The antibody Fv studied here covers a largely polar, glutamate-rich surface of UPF0235 protein KN64_06720 from Sulfurovaceae, made up of an N-terminal strand and loop together with the C-terminal helix and tail. All structures and binding outcomes below come from computation, not from experiment.

Target sequence: MFYSIEQENVTIFIKTQPMASKNEWCGCYGASAIKVRVSAPAVEGSANKELIVFIAKSFKVPKSSVMIESGKSSKLKKVTFPLSEKFQAFVKEMNNGECV

Starting Fv: VH: DVQLQESGPSLVKPSQTLSLTCSVTGDISKIQQISWIRKFPGNRLEYMGYVLSKRHKFYNPSLKSRISITRDTSKNQYYLDLNSVTTEDTATYYCANNPLTYWGQGTLVTVSA VL: DIVLTQSPATLSVTPGNSVSLSCRASQSVKKKLHWYQQKSHESPRLLIKYASRRASGIPSRFRGRGRGTRFRLSINSVETEDFGMYFCQQTKGKLDTFGGGTKLEIK

Modelled complex:
Amino acid sequence: MFYSIEQENVTIFIKTQPMASKNEWCGCYGASAIKVRVSAPAVEGSANKELIVFIAKSFKVPKSSVMIESGKSSKLKKVTFPLSEKFQAFVKEMNNGECV
Amino acid sequence: DVQLQESGPSLVKPSQTLSLTCSVTGDISKIQQISWIRKFPGNRLEYMGYVLSKRHKFYNPSLKSRISITRDTSKNQYYLDLNSVTTEDTATYYCANNPLTYWGQGTLVTVSA
Amino acid sequence: DIVLTQSPATLSVTPGNSVSLSCRASQSVKKKLHWYQQKSHESPRLLIKYASRRASGIPSRFRGRGRGTRFRLSINSVETEDFGMYFCQQTKGKLDTFGGGTKLEIK
């Protein structure tokens, strides 16, 4: 599982790949994370900002509600945001969050 | 591993509400959503719906006006309510995780006058 | 809704022989097709997920194949414990649906 939900909030584990030509969801990274290509330099502040914007746009949640809870200086990040109908549809498409 | 157990009445009268509980024990961290599935006489299976949160659920459109699926995370319990039942709602009811790896044992509910 | 049609409805086999069960979808489900076994008075047991991946603890005599609209479950050298009902399920559509089942019985 790459996600969990508590009290209307999503926790997701993300492996970022910076220096990409575009932002995109790439499927599972290992057993418990989802890989995201990020259109930003491999400078953590730049990639983190772009990741937040991409998540907010993908799931139609406020940018200010997207929080990197851990891994700000790492390519493997724990991120939280409000549960939305866009995320519900995304999980269904992504094998109900099952990796492997 | 994870265990699921359905509980509730085995007999319900027409026009009443069918109410079932799914209790989850064991490694509950592997459970993010619970689905309800029923098996009619004659071996036809029907997916009824699931719950992610208070606001984010999915219901089979054929049941949408009659069904409610809820959860109580403090008790690790999930609930099925089916309103205005008829004899056509007689079935064995299962709860299962999503994807459907762990199933409860099932409970037969008969709707009869 | 995506309709799944299983055939045959009943399949009689002598233990030791091999069988193949069919599931056809009314529209493409890609690889989001799963197979279950259900014996009398038991809950469904997941056999194959995503068309071809055996679930944990499932013997290698069970093999799934297919994609799109046509899927098969093969059982090599059927054992006496294999008799029962077999169902396919799709998870591509918004509403999950099941096939009508194939009964595997002793000849």
């Amino acid at each position: 599982m790459f996600y969990s939900i508590e009290q209307e909030n999503v926790t997701i584990f993300i492996k970022t790949q910076p220096m990409a030509s575009k932002n995109e969801w790439c499927g599972c990274y290992g057993a418990s994370a989802i890989k995201v290509r990020v259109s930003a330099p491999a400078v953590e502040g730049s990639a983190n900002k772009e990741l937040i914007v991409f998540i907010a746009k993908s799931f139609k949640v406020p940018k200010s509600s997207v929080m990197i809870e851990s891994g700000k200086s790492s390519k493997l990040k724990k991120v939280t945001f409000p549960l939305s109908e866009k995320f519900q549809a995304f999980v269904k498409e992504m094998n109900n969050g099952e990796c492997v | 591993d994870v265990q699921l157990q359905e509980s509730g009445p085995s007999l319900v009268k027409p026009s009443q509400t069918l109410s079932l509980t799914c209790s989850v024990t064991g490694d509950i961290s592997k459970i993010q959503q619970i689905s309800w599935i029923r098996k009619f006489p004659g071996n036809r299976l029907e997916y009824m719906g699931y719950v992610l949160s208070k606001r984010h659920k999915f219901y089979n459109p054929s049941l949408k006006s009659r069904i409610s699926i809820t959860r109580d995370t403090s008790k690790n319990q999930y609930y099925l309510d089916l309103n205005s039942v008829t004899t056509e709602d007689t079935a064995t009811y299962y709860c299962a995780n999503n994807p459907l790896t762990y199933w409860g044992q099932g409970t037969l509910v008969t709707v009869s006058a | 809704d995506i309709v799944l049609t299983q055939s045959p409805a009943t399949l009689s086999v002598t233990p030791g022989n091999s069988v193949s069960l069919s599931c056809r979808a009314s529209q493409s489900v890609k690889k989001k097709l799963h197979w279950y076994q259900q014996k009398s008075h038991e809950s469904p047991r997941l056999l194959i997920k995503y068309a071809s991946r055996r679930a944990s603890g499932i013997p290698s005599r069970f093999r799934g194949r297919g994609r799109g609209t046509r899927f098969r479950l093969s059982i090599n050298s059927v054992e006496t414990e294999d008799f029962g009902m077999y169902f396919c399920q799709q998870t591509k559509g918004k509403l999950d649906t099941f096939g009508g089942g194939t009964k595997l019985e002793i000849k």

Numbering is sequential along each chain. Binder residues are marked HC (heavy chain) or LC (light chain), and unmarked residues belong to the target. Each variant is made from, and compared with, the baseline, meaning the best design so far.

## Variant 1: HC 30 and 34

HC K30R and HC I34G change two CDR-H1 residues, neither in steady contact with the target. Predicted affinity falls sharply, and the model cannot place the antibody with confidence. Glycine may leave the loop poorly supported, although the two mutations are not tested separately.

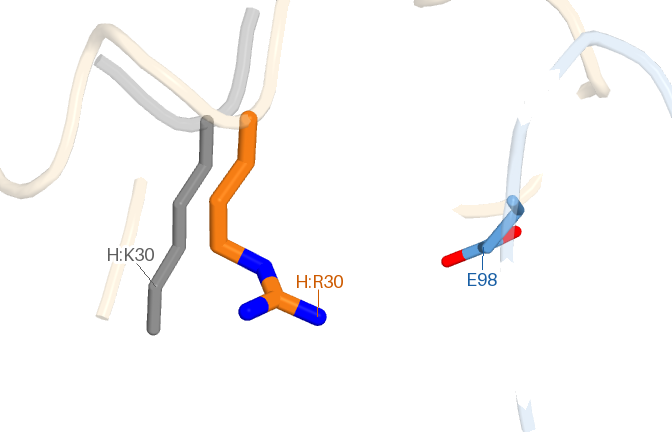
HC K30R near target Glu98, with the old side chain in gray, the new one in orange and the target in blue. Here and below, any dashes link polar atoms that lie close in one sampled model; the text follows the consensus of the predictions, so the two can differ.

## Variant 2: HC 56

HC H56L replaces a CDR-H2 histidine lying against target Leu83, Ser84 and Glu85. Predicted affinity increases, and this becomes the baseline. The leucine keeps those contacts and also reaches Gln88. Neighboring HC Arg55 trades its packing and backbone hydrogen bond with Glu8 for a salt bridge, and bonds to the Leu83 backbone. A nonpolar side chain probably fits better beside Leu83.

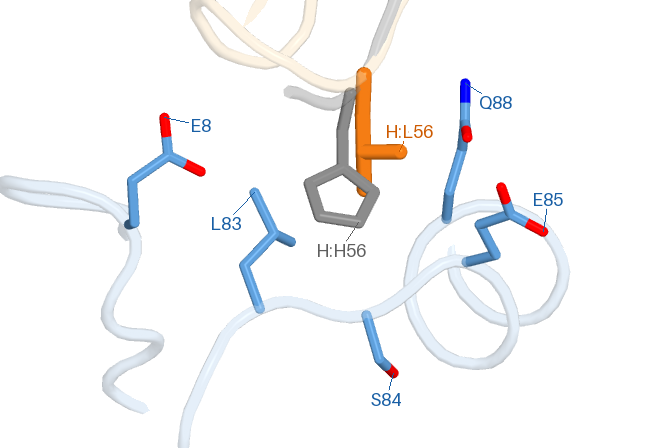
HC H56L with target Glu8, Leu83, Ser84, Glu85 and Gln88.

## Variant 3: HC 53

HC Ser53 hydrogen-bonds to target Glu8, and HC S53R puts a long, positive side chain in its place. The mutation is predicted to be harmful. Rather than pairing with Glu8, the arginine rests on Ile5 and Leu83 and bonds to the Ile5 backbone, while HC Arg55 loses its bond to Leu83. Serine's short reach seems better matched to Glu8.

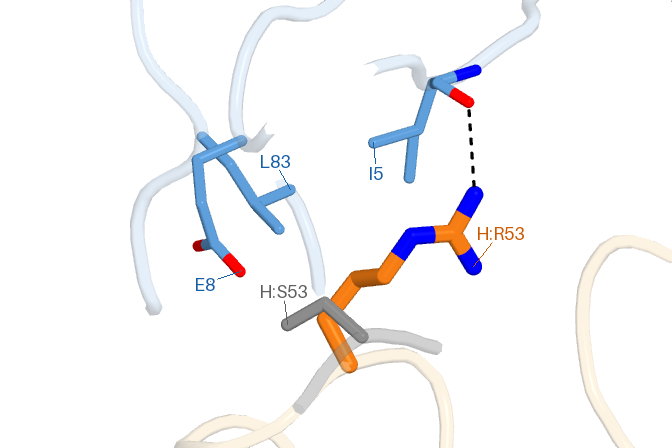
HC S53R with target Ile5, Glu8 and Leu83.

## Variant 4: HC 56

HC L56K puts a charge where leucine touches target Leu83, Ser84, Glu85 and Gln88. By the model, this variant is far less likely to bind, and no reliable complex emerges. Although Glu85 is nearby, the site apparently prefers a compact, uncharged side chain.

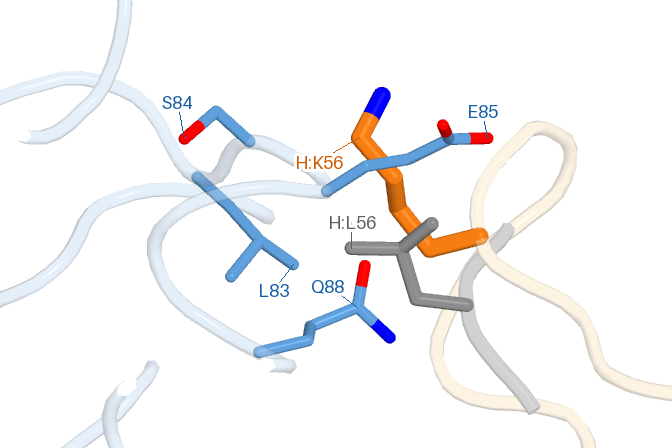
HC L56K with target Leu83, Ser84, Glu85 and Gln88.

## Variant 5: HC 56 and 99

HC L56H restores histidine at that same patch, while HC P99G removes a CDR-H3 proline resting on target Glu98. Predicted affinity decreases steeply, leaving the binding mode uncertain. The variant differs from the starting Fv only by the glycine, which may loosen the loop and offers Glu98 no side chain.

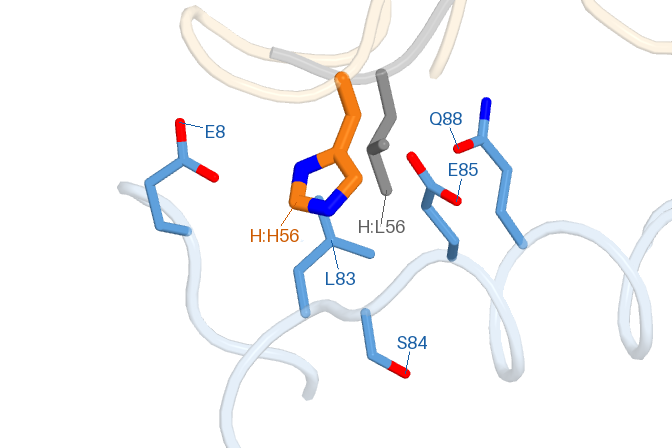
HC L56H with target Glu8, Leu83, Ser84, Glu85 and Gln88.

## Variant 6: LC 93

LC G93S adds a small side chain to a CDR-L3 position that just grazes target Lys92. The change is predicted to be harmless but brings no gain, so the baseline stands. Serine's contact is equally faint, suggesting a peripheral position.

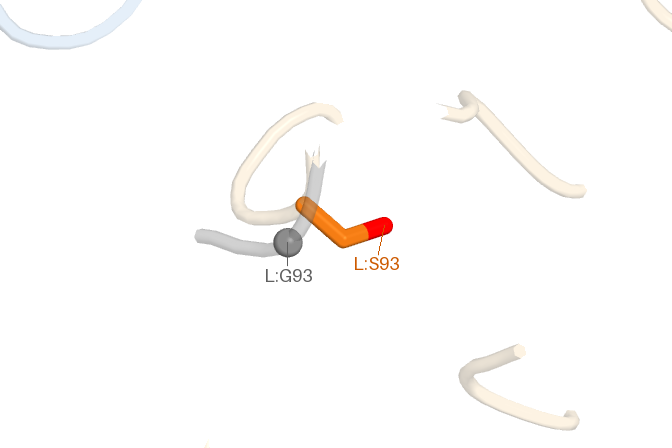
LC G93S, with no target residue near enough to draw.

## Variant 7: HC 98 and 99

HC N98L and HC P99E replace the CDR-H3 residues lying against target Asn96 and Glu98, respectively. The pair is predicted to be very harmful, and the model settles on no convincing arrangement. The new glutamate may repel Glu98, and leucine is a poor partner for a polar amide; either could be responsible.

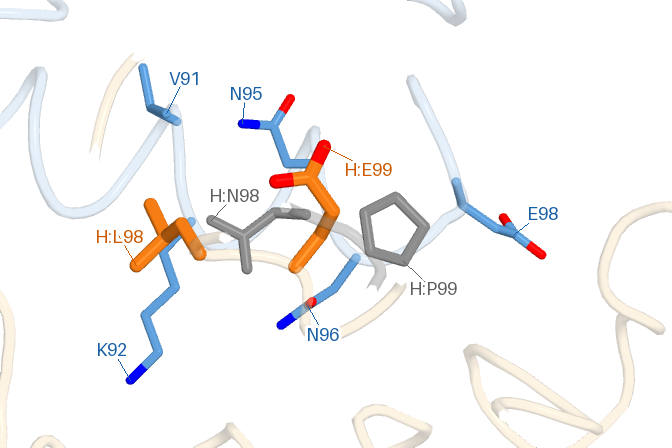
HC N98L and P99E with target Val91, Lys92, Asn95, Asn96 and Glu98.

## Variant 8: HC 33 and 58

HC Q33Y changes a glutamine that brushes target Tyr3 and Asn96, and HC F58T a phenylalanine that brushes Gln88. Predicted affinity falls. HC Thr58 hydrogen-bonds to Gln88 and HC Tyr50 packs against it, but HC Lys57 loses its backbone bond there. HC Tyr33 only skims Asn96, and HC Gln32 lets go of Ser4 and the Ile5 backbone. These losses probably outweigh the gains.

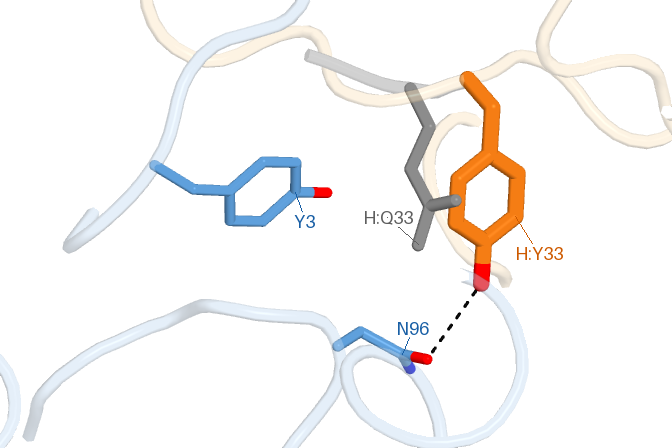
HC Q33Y with target Tyr3 and Asn96.

## Variant 9: LC 53, 55 and 91

This variant combines LC R53K, A55E and T91S. In the baseline, LC Arg53 grazes target Val100, LC Ala55 has no stable contact, and LC Thr91 bonds through its backbone to Lys92. Predicted affinity rises, and all three are carried forward. LC Lys53 now rests on Val100, LC Ser91 keeps the backbone bond, and LC Glu55 stays clear of the target. Closer packing on Val100 may help, but no mutation can be credited alone.

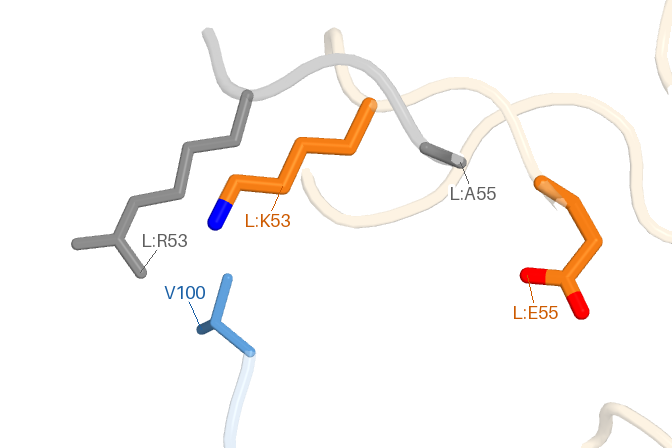
LC R53K and A55E with target Val100.

## Variant 10: LC 49 and 50

LC K49R alters a framework lysine salt-bridged to target Glu98, and LC Y50S removes a ring lying against Asn95. The variant is less likely to bind, by the model. Arginine preserves the salt bridge, but serine makes no lasting contact, so the missing ring is the likelier cause. HC Gln33 also loses a hydrogen bond to Tyr3, and HC Leu52 its contact with Leu83.

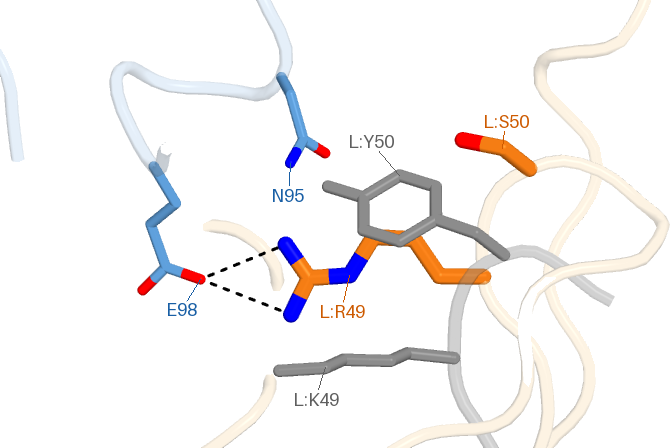
LC K49R and Y50S with target Asn95 and Glu98.

## Variant 11: HC 98 and 99

HC N98Q and HC P99N place amides at the positions touching target Asn96 and Glu98. Together they are predicted to be helpful, and both join the baseline. The old contacts persist, HC Gln98 adds a bond from its backbone to Asn96, and HC Asn99 bonds to the Asn95 backbone. LC Lys32 also gains a bond to Asn95. Neutral polar groups seem to suit this tail, supplying hydrogen bonds without adding negative charge.

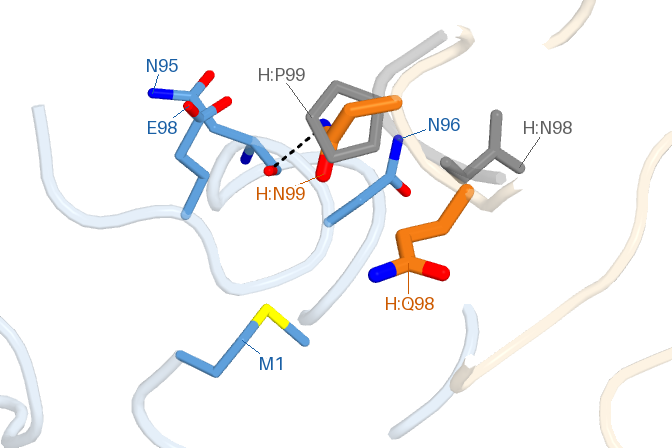
HC N98Q and P99N with target Met1, Asn95, Asn96 and Glu98.

## Variant 12: HC 58 and LC 50

HC F58Y adds a hydroxyl to the ring that skims target Gln88. LC Y50I replaces a tyrosine that now packs against Asn95 and Val100 and hydrogen-bonds to Glu98. Predicted affinity decreases. HC Tyr58 remains marginal, and the isoleucine touches only Val100. New bonds form to Asn96 and Glu93, but LC Lys32, Lys49 and Lys53 lose their holds on Asn95, Glu98 and Val100, respectively. The LC tyrosine may organize this whole patch.

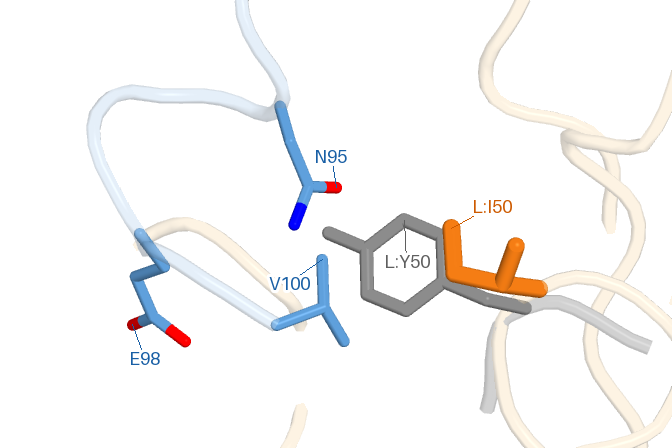
LC Y50I with target Asn95, Glu98 and Val100.

## Variant 13: HC 52 and LC 50

HC L52Y enlarges a leucine nestled against target Ile5, Leu83 and Gln88, while LC Y50N replaces the tyrosine spanning Asn95, Glu98 and Val100. Predicted affinity falls a long way. HC Tyr52 shifts onto Tyr3 and Ile5, HC Gln32 and Ser53 lose their bonds to Ile5 and Glu8, and LC Asn50 has no steady partner. HC Asn99 gains a bond to Asn96, but the ring may be too bulky at one site and sorely missed at the other.

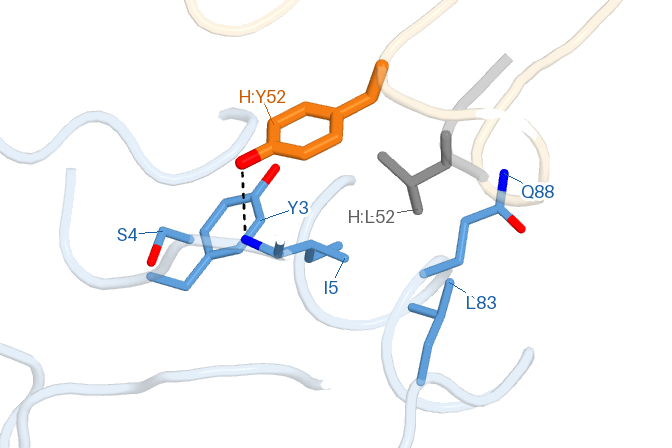
HC L52Y with target Tyr3, Ser4, Ile5, Leu83 and Gln88.

## Variant 14: LC 91 and 93

LC S91E and LC G93E bring two acids toward target Lys92, which the serine bonds through its backbone and the glycine only brushes. The model makes this variant much less likely to bind. Neither glutamate forms a salt bridge with Lys92: LC Glu91 bonds to Asn96 instead, and LC Glu93 stays peripheral. Despite new contacts with Gln88 and Lys92, HC Arg55, Lys57 and Gln98 each lose a hydrogen bond. Extra negative charge may sit badly against this acidic surface.

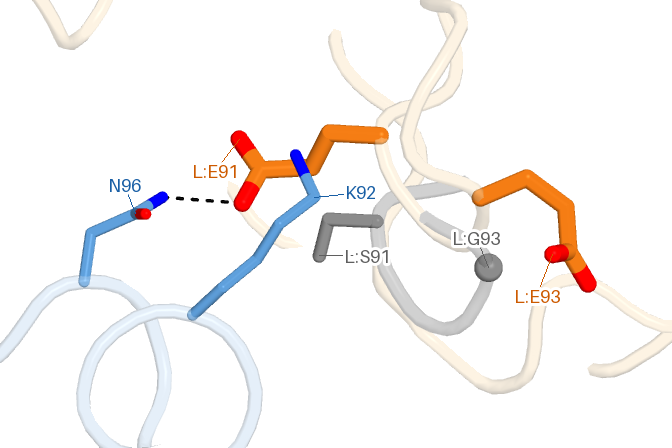
LC S91E and G93E with target Lys92 and Asn96.

## Variant 15: LC 92 and 93

LC K92R and LC G93W change residues in faint contact with target Glu93 and Lys92, respectively. Predicted affinity is essentially unchanged, and neither is kept. The arginine makes no stable contact, while the tryptophan bonds to Lys92 through its backbone. This edge seems to tolerate bulk without rewarding it.

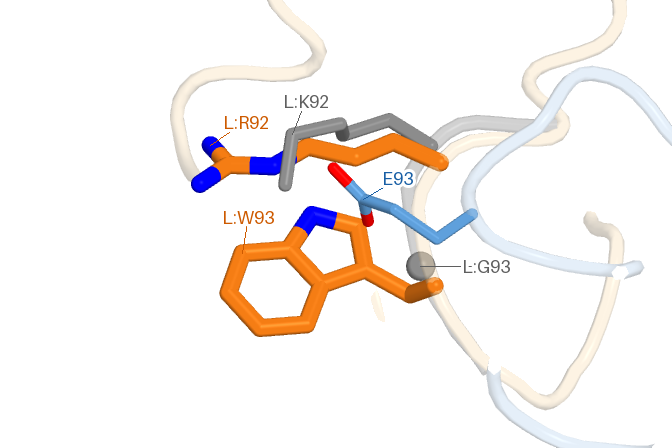
LC K92R and G93W with target Glu93.

## Variant 16: HC 34

HC I34L swaps a CDR-H1 isoleucine, which has no steady target contact, for its isomer. Predicted affinity increases, and the mutation is kept. Leucine makes no lasting contact either, though HC Arg55 regains its backbone bond to Glu8. The effect is presumably indirect, perhaps through packing beneath the loops.

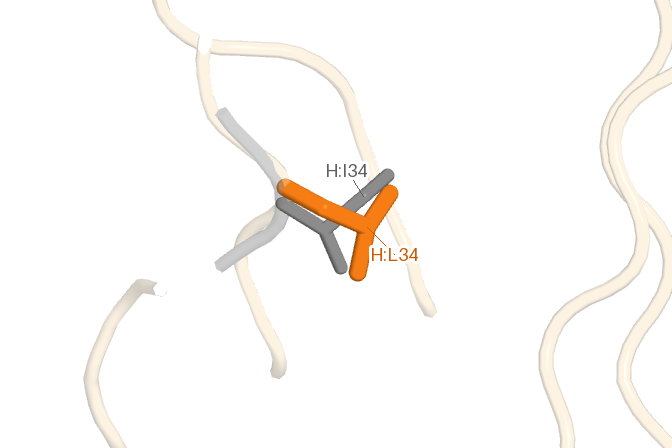
HC I34L, with no target residue within drawing range.

## The resulting design

The best design is variant 16, carrying HC I34L, H56L, N98Q and P99N with LC R53K, A55E and T91S. Its predicted affinity is far above that of the starting Fv, and its interface is modelled with confidence.

Final Fv: VH: DVQLQESGPSLVKPSQTLSLTCSVTGDISKIQQLSWIRKFPGNRLEYMGYVLSKRLKFYNPSLKSRISITRDTSKNQYYLDLNSVTTEDTATYYCANQNLTYWGQGTLVTVSA VL: DIVLTQSPATLSVTPGNSVSLSCRASQSVKKKLHWYQQKSHESPRLLIKYASKRESGIPSRFRGRGRGTRFRLSINSVETEDFGMYFCQQSKGKLDTFGGGTKLEIK

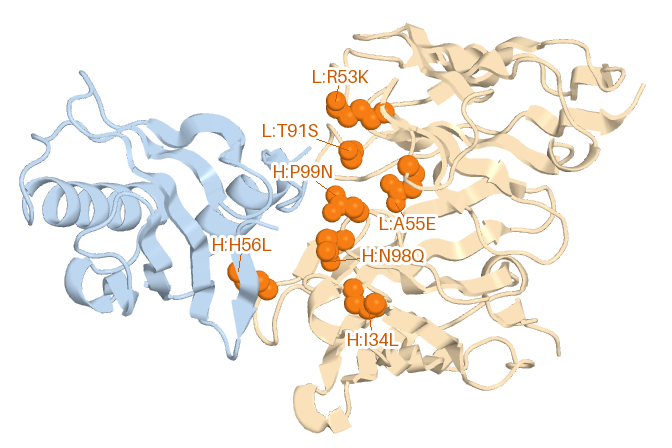
The final complex, with the target in pale blue, the binder in pale orange and the mutated side chains as orange spheres.

## What this target wants

The predictions favor medium-sized nonpolar side chains, HC Leu52 and Leu56, over the target's Ile5, Leu83 and Gln88. Polar contacts surround them: HC Gln32 holds the N-terminal strand, HC Ser53, Lys54 and Arg55 engage Glu8, and HC Tyr50 and Lys57 bond to Gln88. Away from the target, leucine is preferred at HC 34.

Along the tail, they favor neutral amides at HC 98 and 99 for Asn95 and Asn96, a positive residue at LC 49 for Glu98, and tyrosine at LC 50 spanning Asn95, Glu98 and Val100. LC Lys32 and Lys53 flank this patch, while LC Asp96 and the LC Ser91 backbone secure Lys92.

The predictions argue against lysine at HC 56 and arginine at HC 53, even with target glutamates nearby. On the less direct evidence of paired mutations, they also disfavor glycine at HC 34 or 99, added acids in CDR-H3 or CDR-L3, a bulky ring at HC 52, and loss of the LC 50 tyrosine.